Client: The target is the cytosolic protein containing multiple CBS domains from Staphylococcus aureus.

Target sequence: MVATIDRVGTVRIEKRNRNEIEHLTFNEIVNIIDGQVLGGNKGITKMVSKFAIGAMELKDILKYIGPKTLLIVGNREDVQIEALKRGTAILITGGFKPSNKVIDFANEHDLPVLSSSYDTFLVANIINKHFLIRKYEKIS

Starting binder: SEEEKEEELEKQFKELDELFKEAMKKMSKQMTNYVKYKMKNPKGFSKKEIKEYAKSQKKEFKKEMKEELKEFKEELKEKLRSQ

Predicted structure:
């Protein structure tokens, strides 16, 4: 996707401003973690630029949440709601199910709520690997 | 020329090394934060179990990333030399 081939077959790597590099869509992430979209379906074609594990105190999480971020969370509804209020899509691991309140809020704001039965570290490892692959494709 | 291809390969290897270093650094930081939080909120796991799980996951991630780096370098070498 990120490399071009000119008329003589030379591989060219297109450099982009680092701050403008898009990594994966939410839909792509759902596929690589064998997960489900539980809410915010209209937002799944948008790009994710970064992700963070939300296993921290809520006050510390505020540094990492925002647009184009996927926050990996467990069963803590207070974290789920706060992330969504700040425009942050969430990925719920461990097979936990969010409340209808969370899903309704996500649908209202078109913010993806994804789920996976995998645990947090397995999901984070898979996502980080695919971000690396995407970046490799852009330099190759 | 072969010299120009080798110079480009070395440059791309360097960029790839930097990407892998950044991935390792990011994951290591997130694992540290995870362990810190889980030690305060263990939910039925002992401190030993939390530490062992984190150590095992860090070791496995490092192994997988090193294997991916090796495979990417071989793929890139083959792609540039076959053109």
């Amino acid at each position: 996707m990120v490399a071009t081939i000119d008329r003589v077959g030379t591989v060219r790597i297109e450099k982009r401003n680092r701050n403008e590099i898009e990594h994966l869509t939410f839909n792509e992430i759902v596929n690589i973690i064998d997960g489900q979209v539980l809410g915010g379906n209209k937002g799944i074609t948008k790009m994710v630029s970064k992700f963070a594990i939300g296993a921290m105190e809520l006050k510390d999480i505020l540094k990492y949440i925002g647009p184009k971020t996927l926050l990996i969370v467990g069963n803590r509804e207070d974290v789920q709601i706060e992330a969504l209020k700040r425009g942050t899509a969430i990925l719920i691991t461990g097979g936990f199910k969010p409340s209808n309140k969370v899903i309704d809020f996500a649908n209202e704001h078109d913010l993806p709520v994804l789920s996976s039965s995998y645990d947090t570290f397995l999901v984070a490892n898979i996502i980080n690997k695919h971000f690396l692959i995407r970046k490799y494709e852009k330099i190759s | 020329s072969e010299e120009e291809k080798e110079e480009e390969l070395e440059k791309q290897f360097k960029e790839l090394d930097e990407l892998f270093k950044e991935a390792m650094k990011k994951m290591s930081k997130q694992m540290t934060n995870y362990v810190k939080y889980k030690m305060k909120n263990p939910k039925g796991f002992s401190k030993k179990e939390i530490k062992e799980y984190a150590k095992s996951q860090k070791k496995e991630f490092k192994k997988e990333m090193k294997e991916e780096l090796k495979e990417f370098k071989e793929e890139l070498k083959e792609k540039l030399r076959s053109q």

Consultant: Every structure and binding outcome here is a computed prediction, not a measurement.

Client: What does Tyr37→Met do in the binder's first helix?

Consultant: Tyr37 lies against the target's Ala55 and Met56 and hydrogen-bonds to its Arg76. With methionine, predicted binding is much weaker, and no reliable pose emerges. A flexible chain may cover these loops less well than a flat ring.

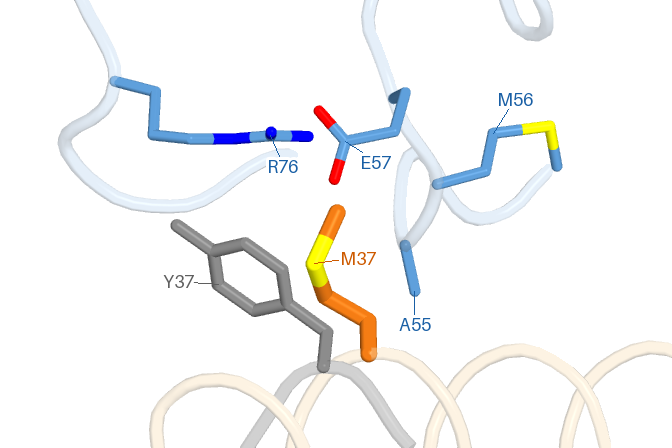
Tyr37→Met near target Ala55, Met56 and Arg76, with the old side chain gray, the new one orange and the target's residues blue. These views use one predicted model apiece and draw its polar contacts as dashes; the discussion ignores those that don't recur across predictions.

Client: And Leu19→Trp, in the same helix?

Consultant: Leu19 rests on the target's Lys135. The variant is less likely to bind, by the model. Its placement is uncertain, but tryptophan may be too bulky here.

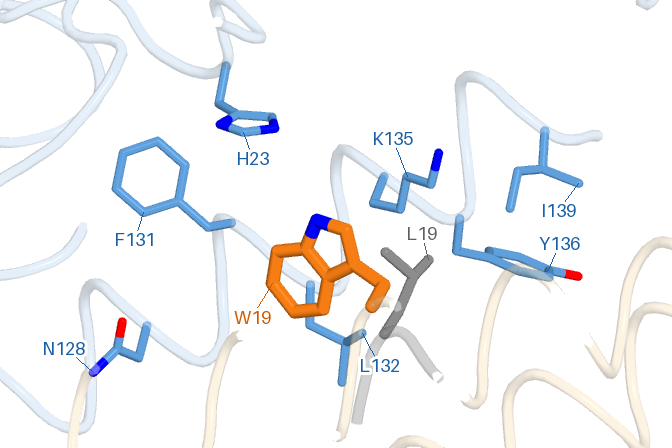
Leu19→Trp beside target Leu132, Lys135 and Tyr136.

Client: What about Gln57→Asp, in the second helix?

Consultant: Gln57 contacts the target's Phe121. Predicted binding weakens, with no dependable pose. A short, charged side chain probably suits that aromatic neighbor poorly.

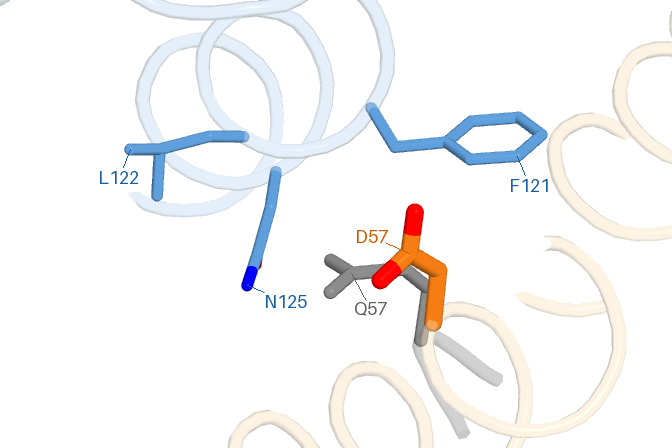
Gln57→Asp near target Phe121, Leu122 and Asn125.

Client: How does Gln83→Glu fare?

Consultant: Gln83, the binder's terminal residue, only grazes the target's Thr10. Predicted binding is essentially unchanged, so the starting design remains the current lead. The glutamate has no lasting contact, although binder Gln57 gains a hydrogen bond to target Asn125. This end seems to contribute little.

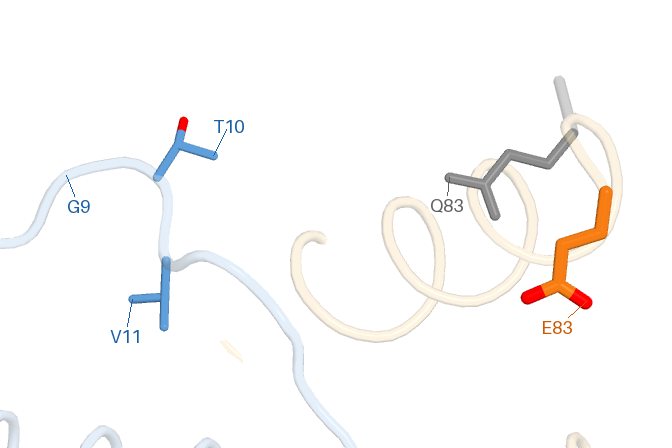
Gln83→Glu near target Gly9, Thr10 and Val11.

Client: And Leu16→Asn?

Consultant: Leu16, in the first helix, nestles against the target's Tyr136 and Ile139. Asparagine gives weaker predicted binding and no trustworthy pose, probably because a polar amide matches this hydrophobic patch badly.

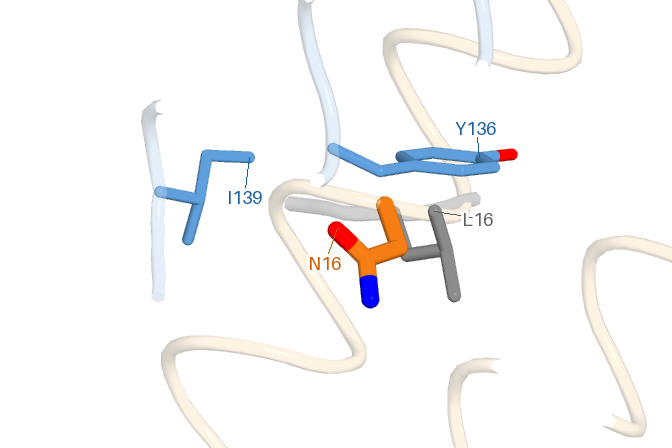
Leu16→Asn beside target Tyr136 and Ile139.

Client: What happens with Met65→Gly?

Consultant: Met65 reaches from the second helix to the target's Leu132. Predicted binding is much stronger, and this becomes the current lead. Gly65 just brushes target Tyr136, but the binder shifts. Its Gln30 gains packing with target Phe51 and a hydrogen bond to Asn128, and its Val35 meets target Phe121. Binder Met27 leaves target Ala124, and binder Tyr37 loses its bond to Arg76. Glycine usually destabilizes helices, but removing the bulk may let this binder seat better.

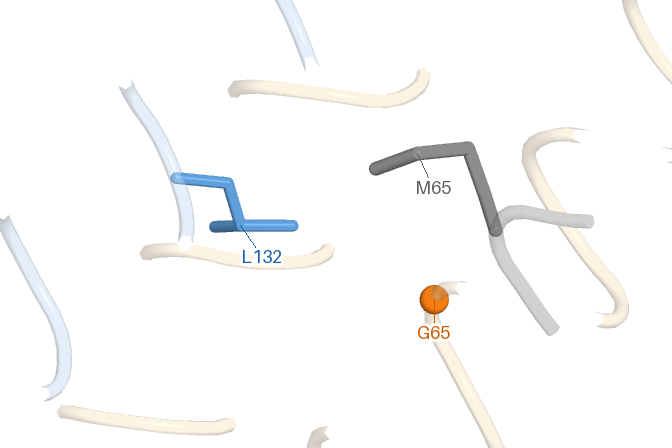
Met65→Gly near target Leu132.

Client: On that lead, what about Gln12→Val with Leu19→Asp?

Consultant: Gln12 touches the target's Ile139, while Leu19 now spans its Lys135, Tyr136 and Ile139. The pair is far less likely to bind, by the model, and has no reliable pose. Putting a charge on a hydrophobic patch is a plausible cause, though the two mutations cannot be separated.

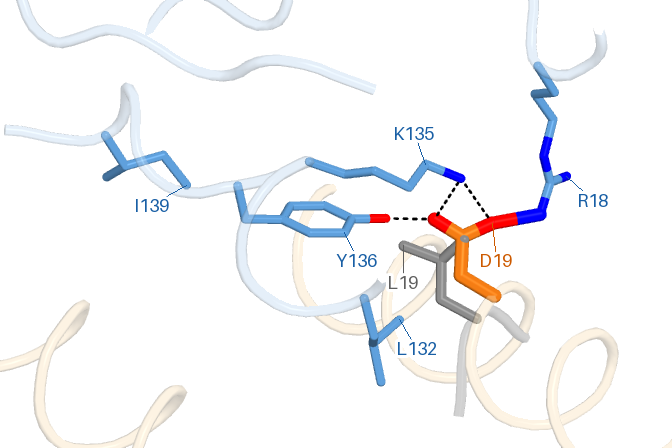
Leu19→Asp near target Lys135, Tyr136 and Ile139.

Client: And Phe72→Leu?

Consultant: Phe72, in the second helix, lies on the target's Tyr136 and Glu137. Predicted binding becomes much weaker. No convincing pose appears, which suggests that hydrophobicity is not enough and the ring's broad face matters.

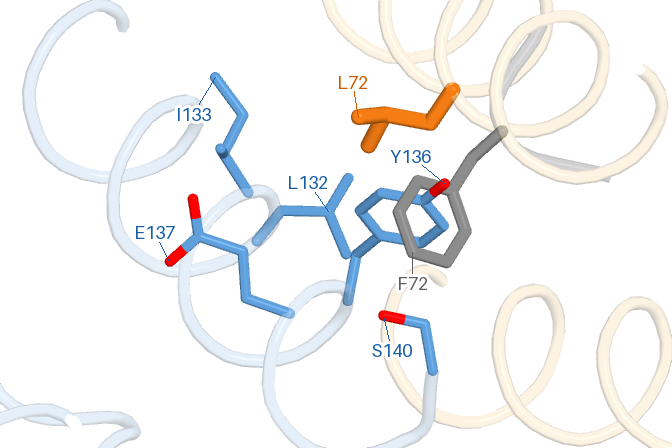
Phe72→Leu near target Ile133, Tyr136 and Glu137.

Client: How about Gln30→Val together with Ala54→Asp?

Consultant: Gln30 contacts the target's strand residues Phe51 and Ile53 and hydrogen-bonds to its Asn128. Ala54, in the second helix, sits against target Phe121. Predicted binding is far weaker, with the pose unresolved. Valine cannot make that hydrogen bond, and aspartate puts a charge beside a ring; either could be responsible.

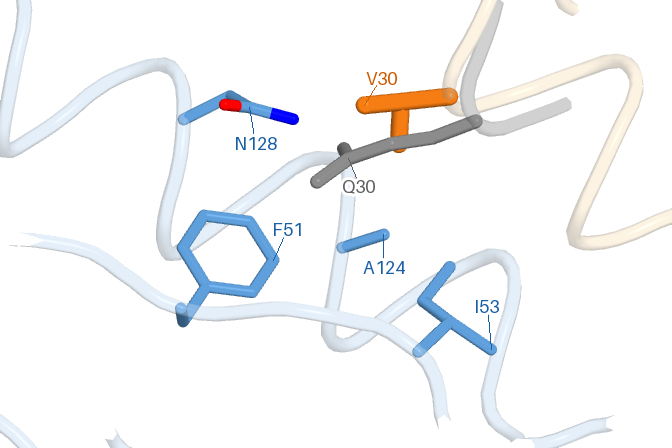
Gln30→Val near target Phe51, Ile53 and Asn128, with the variant overlaid on the earlier design's pose.

Client: What do Lys26→Met and Tyr37→Leu do together?

Consultant: Lys26 skims the target's Phe51 and Asn128, and Tyr37 rests on its Ala55. By the model, this variant is much less likely to bind, and it has no dependable placement. Losing the ring at 37 would fit the earlier methionine result, but the mutation at 26 may contribute.

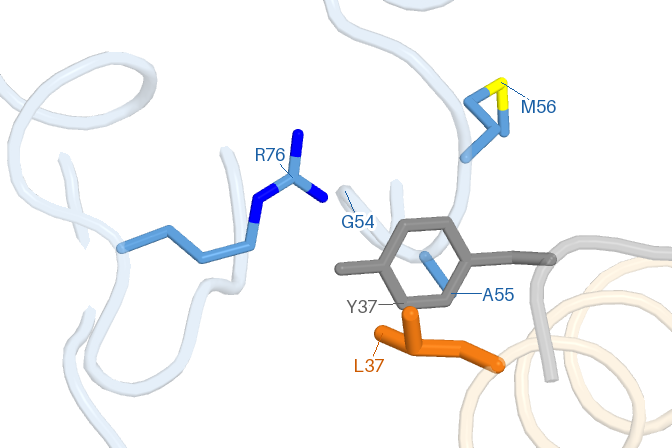
Tyr37→Leu near target Ala55, Met56 and Arg76.

Client: And Gln30→Ser with Lys79→Trp?

Consultant: Gln30 links the target's Phe51, Ile53 and Asn128, whereas Lys79, in the second helix, hardly reaches its Ser140. Much weaker binding is predicted, without a credible pose. Serine may be too short to bridge those residues, though the tryptophan could also interfere.

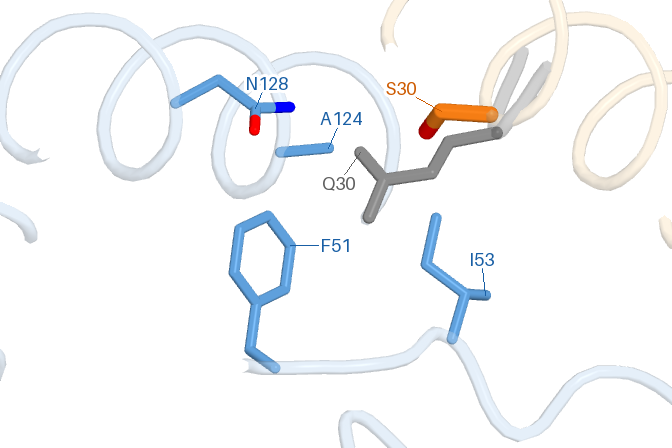
Gln30→Ser near target Phe51, Ile53 and Asn128, with the variant superimposed on the earlier design's pose.

Client: What does Leu16→Asn do now that the binder has Gly65?

Consultant: Leu16 still contacts the target's Tyr136 and Ile139. This time predicted binding is far weaker. Asparagine keeps Tyr136 but loses Ile139. Binder Tyr37 regains target Arg76, but binder Gln30 and Val35 give up the contacts they gained with Gly65, and binder Lys11 approaches the like-charged target Lys15. Leucine's hydrophobic contact probably helps hold the whole helix in position.

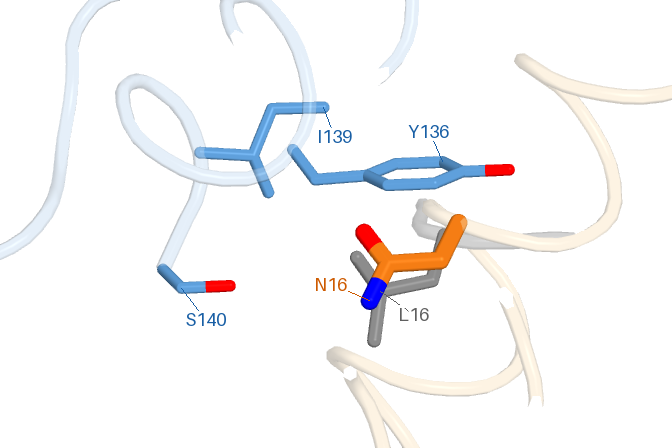
Leu16→Asn near target Tyr136, Ile139 and Ser140.

Client: And Ala54→Glu alone?

Consultant: Ala54 tucks against the target's Phe121. The mutation makes the design less likely to bind, by the model. Glutamate finds no stable partner, and binder Met27 loses contact with target Asn125. The spot seems to suit something small and nonpolar.

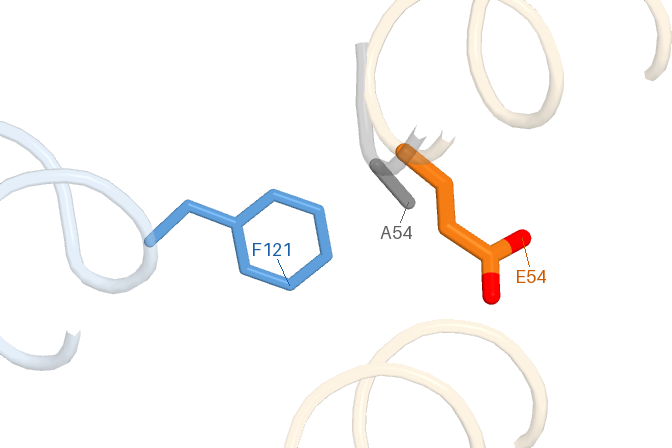
Ala54→Glu near target Phe121, with the old binder overlaid on the new pose.

Client: What about Tyr34→His?

Consultant: Tyr34, in the first helix, touches the target's Ala55, Thr120 and Phe121. Histidine gives stronger predicted binding and joins Gly65 in the current lead. It keeps Thr120 and Phe121 and drops Ala55. The smaller ring may fit more comfortably, but the contacts alone do not explain the gain.

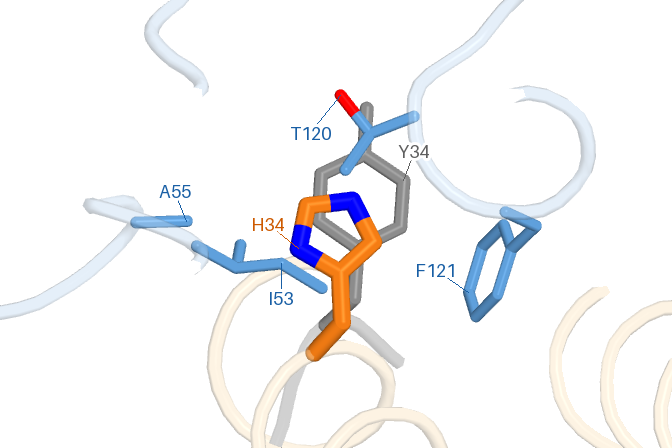
Tyr34→His near target Ala55, Thr120 and Phe121.

Client: How does Leu19→Asp fare alongside Glu22→Asp?

Consultant: Leu19 covers the target's Lys135, Tyr136 and Ile139, and Glu22 has no regular partner. Predicted binding is much weaker. Asp19 forms salt bridges with target Arg18 and Lys135 and still packs against Lys135, but loses Tyr136 and Ile139. Asp22 makes no steady contact, and binder Phe20 gains one with target Leu132. Exposed salt bridges probably fail to repay the lost hydrophobic packing, although Asp22 may share the blame.

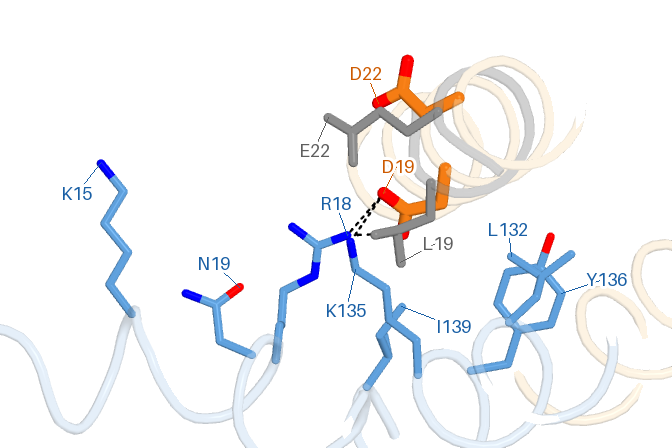
Leu19→Asp and Glu22→Asp near target Arg18, Lys135, Tyr136 and Ile139.

Client: And Lys11→Glu with Tyr37→Trp?

Consultant: Lys11 has no consistent target contact, and Tyr37 touches only the target's Ala55. This variant is more likely to bind, by the model, so both mutations enter the current lead. Glu11 also lacks a steady partner, while Trp37 spreads across target Ala55, Met56 and Arg76. The larger ring is a plausible explanation, but the charge reversal at 11 could also help.

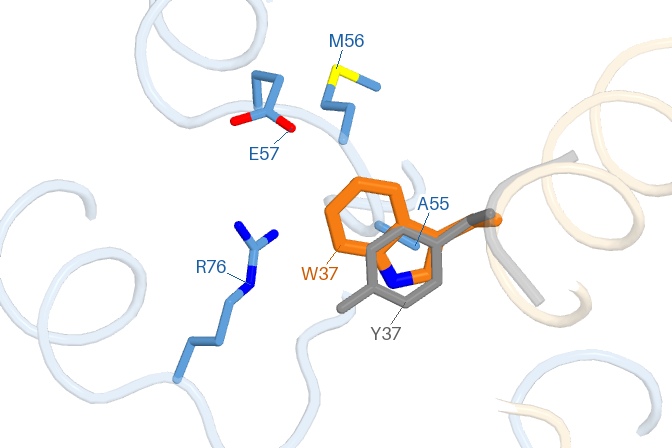
Tyr37→Trp near target Ala55, Met56 and Arg76.

Client: What happens with Glu15→Pro?

Consultant: Glu15, in the first helix, contacts the target's Arg18 and Ile139 and forms a salt bridge with that arginine. Far weaker binding is predicted. Proline retains only Ile139. It removes the charge pair and, lacking a backbone amide hydrogen, may also distort the helix.

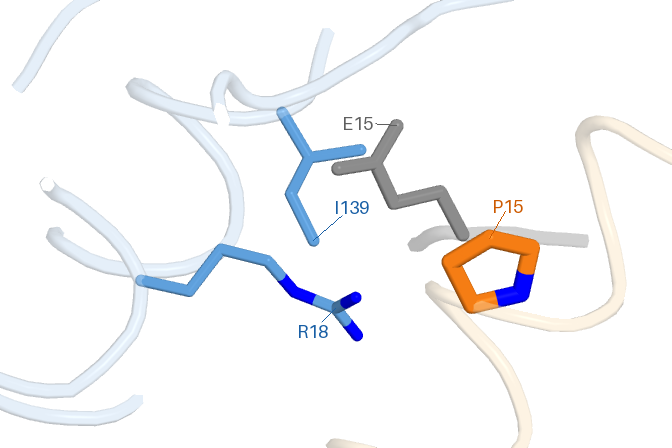
Glu15→Pro near target Arg18 and Ile139.

Client: And Leu76→Ile?

Consultant: Leu76, in the second helix, rests on the target's Ser140. Predicted binding stays about the same, and the current lead keeps leucine. Isoleucine preserves the contact, though binder Ile50 loses touch with target Phe121. This edge position seems to accept either shape.

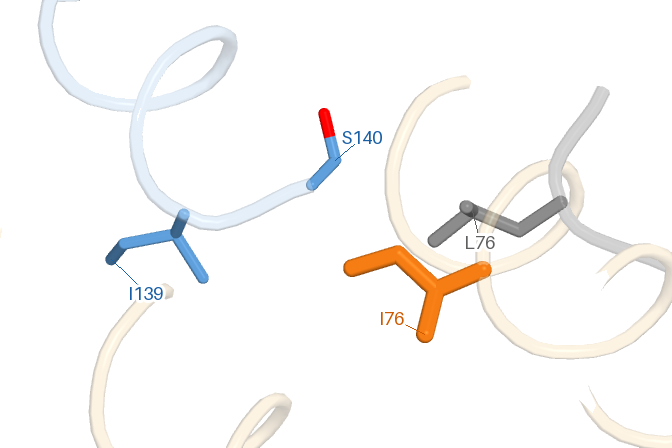
Leu76→Ile near target Ile139 and Ser140.

Client: Which design is best overall?

Consultant: The one carrying Lys11→Glu, Tyr34→His, Tyr37→Trp and Met65→Gly. Its predicted binding is much stronger than the starting design's, and its interface is modelled with confidence.

Final binder: SEEEKEEELEEQFKELDELFKEAMKKMSKQMTNHVKWKMKNPKGFSKKEIKEYAKSQKKEFKKEGKEELKEFKEELKEKLRSQ

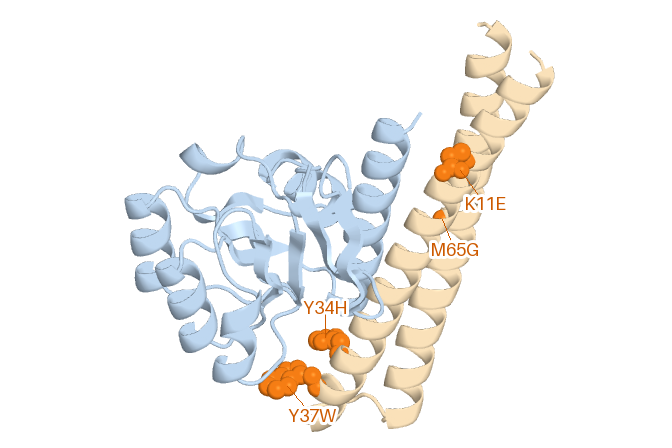
The final complex, with the target pale blue, the binder pale orange and the side chains that differ from the start shown as orange spheres.

Client: So what does this target want from a binder?

Consultant: The predictions favor two helices covering hydrophobic patches at both ends of the target's helix from Thr120 to Ile139. Around target Tyr136 and Ile139, they favor leucines at binder positions 16 and 19 and phenylalanine at 72, with binder Glu15 pairing with target Arg18 alongside.

Around target Phe121, they favor histidine over tyrosine at binder position 34, a small alanine at 54 and neutral glutamine at 57. Binder position 37 seems to need a broad aromatic ring for the target's Ala55, Met56 and Arg76, with tryptophan in the best design. Between the patches, binder Gln30 bridges the target's Phe51, Ile53 and Asn128, though its replacements appear only alongside other mutations. Glycine at binder position 65 appears to leave room for a better fit.

The predictions disfavor polar or charged replacements on the hydrophobic patches, even when salt bridges form, and acidic residues at binder positions 54 and 57. They also argue against extra bulk at 19, proline at 15, and giving up the rings at 37 and 72.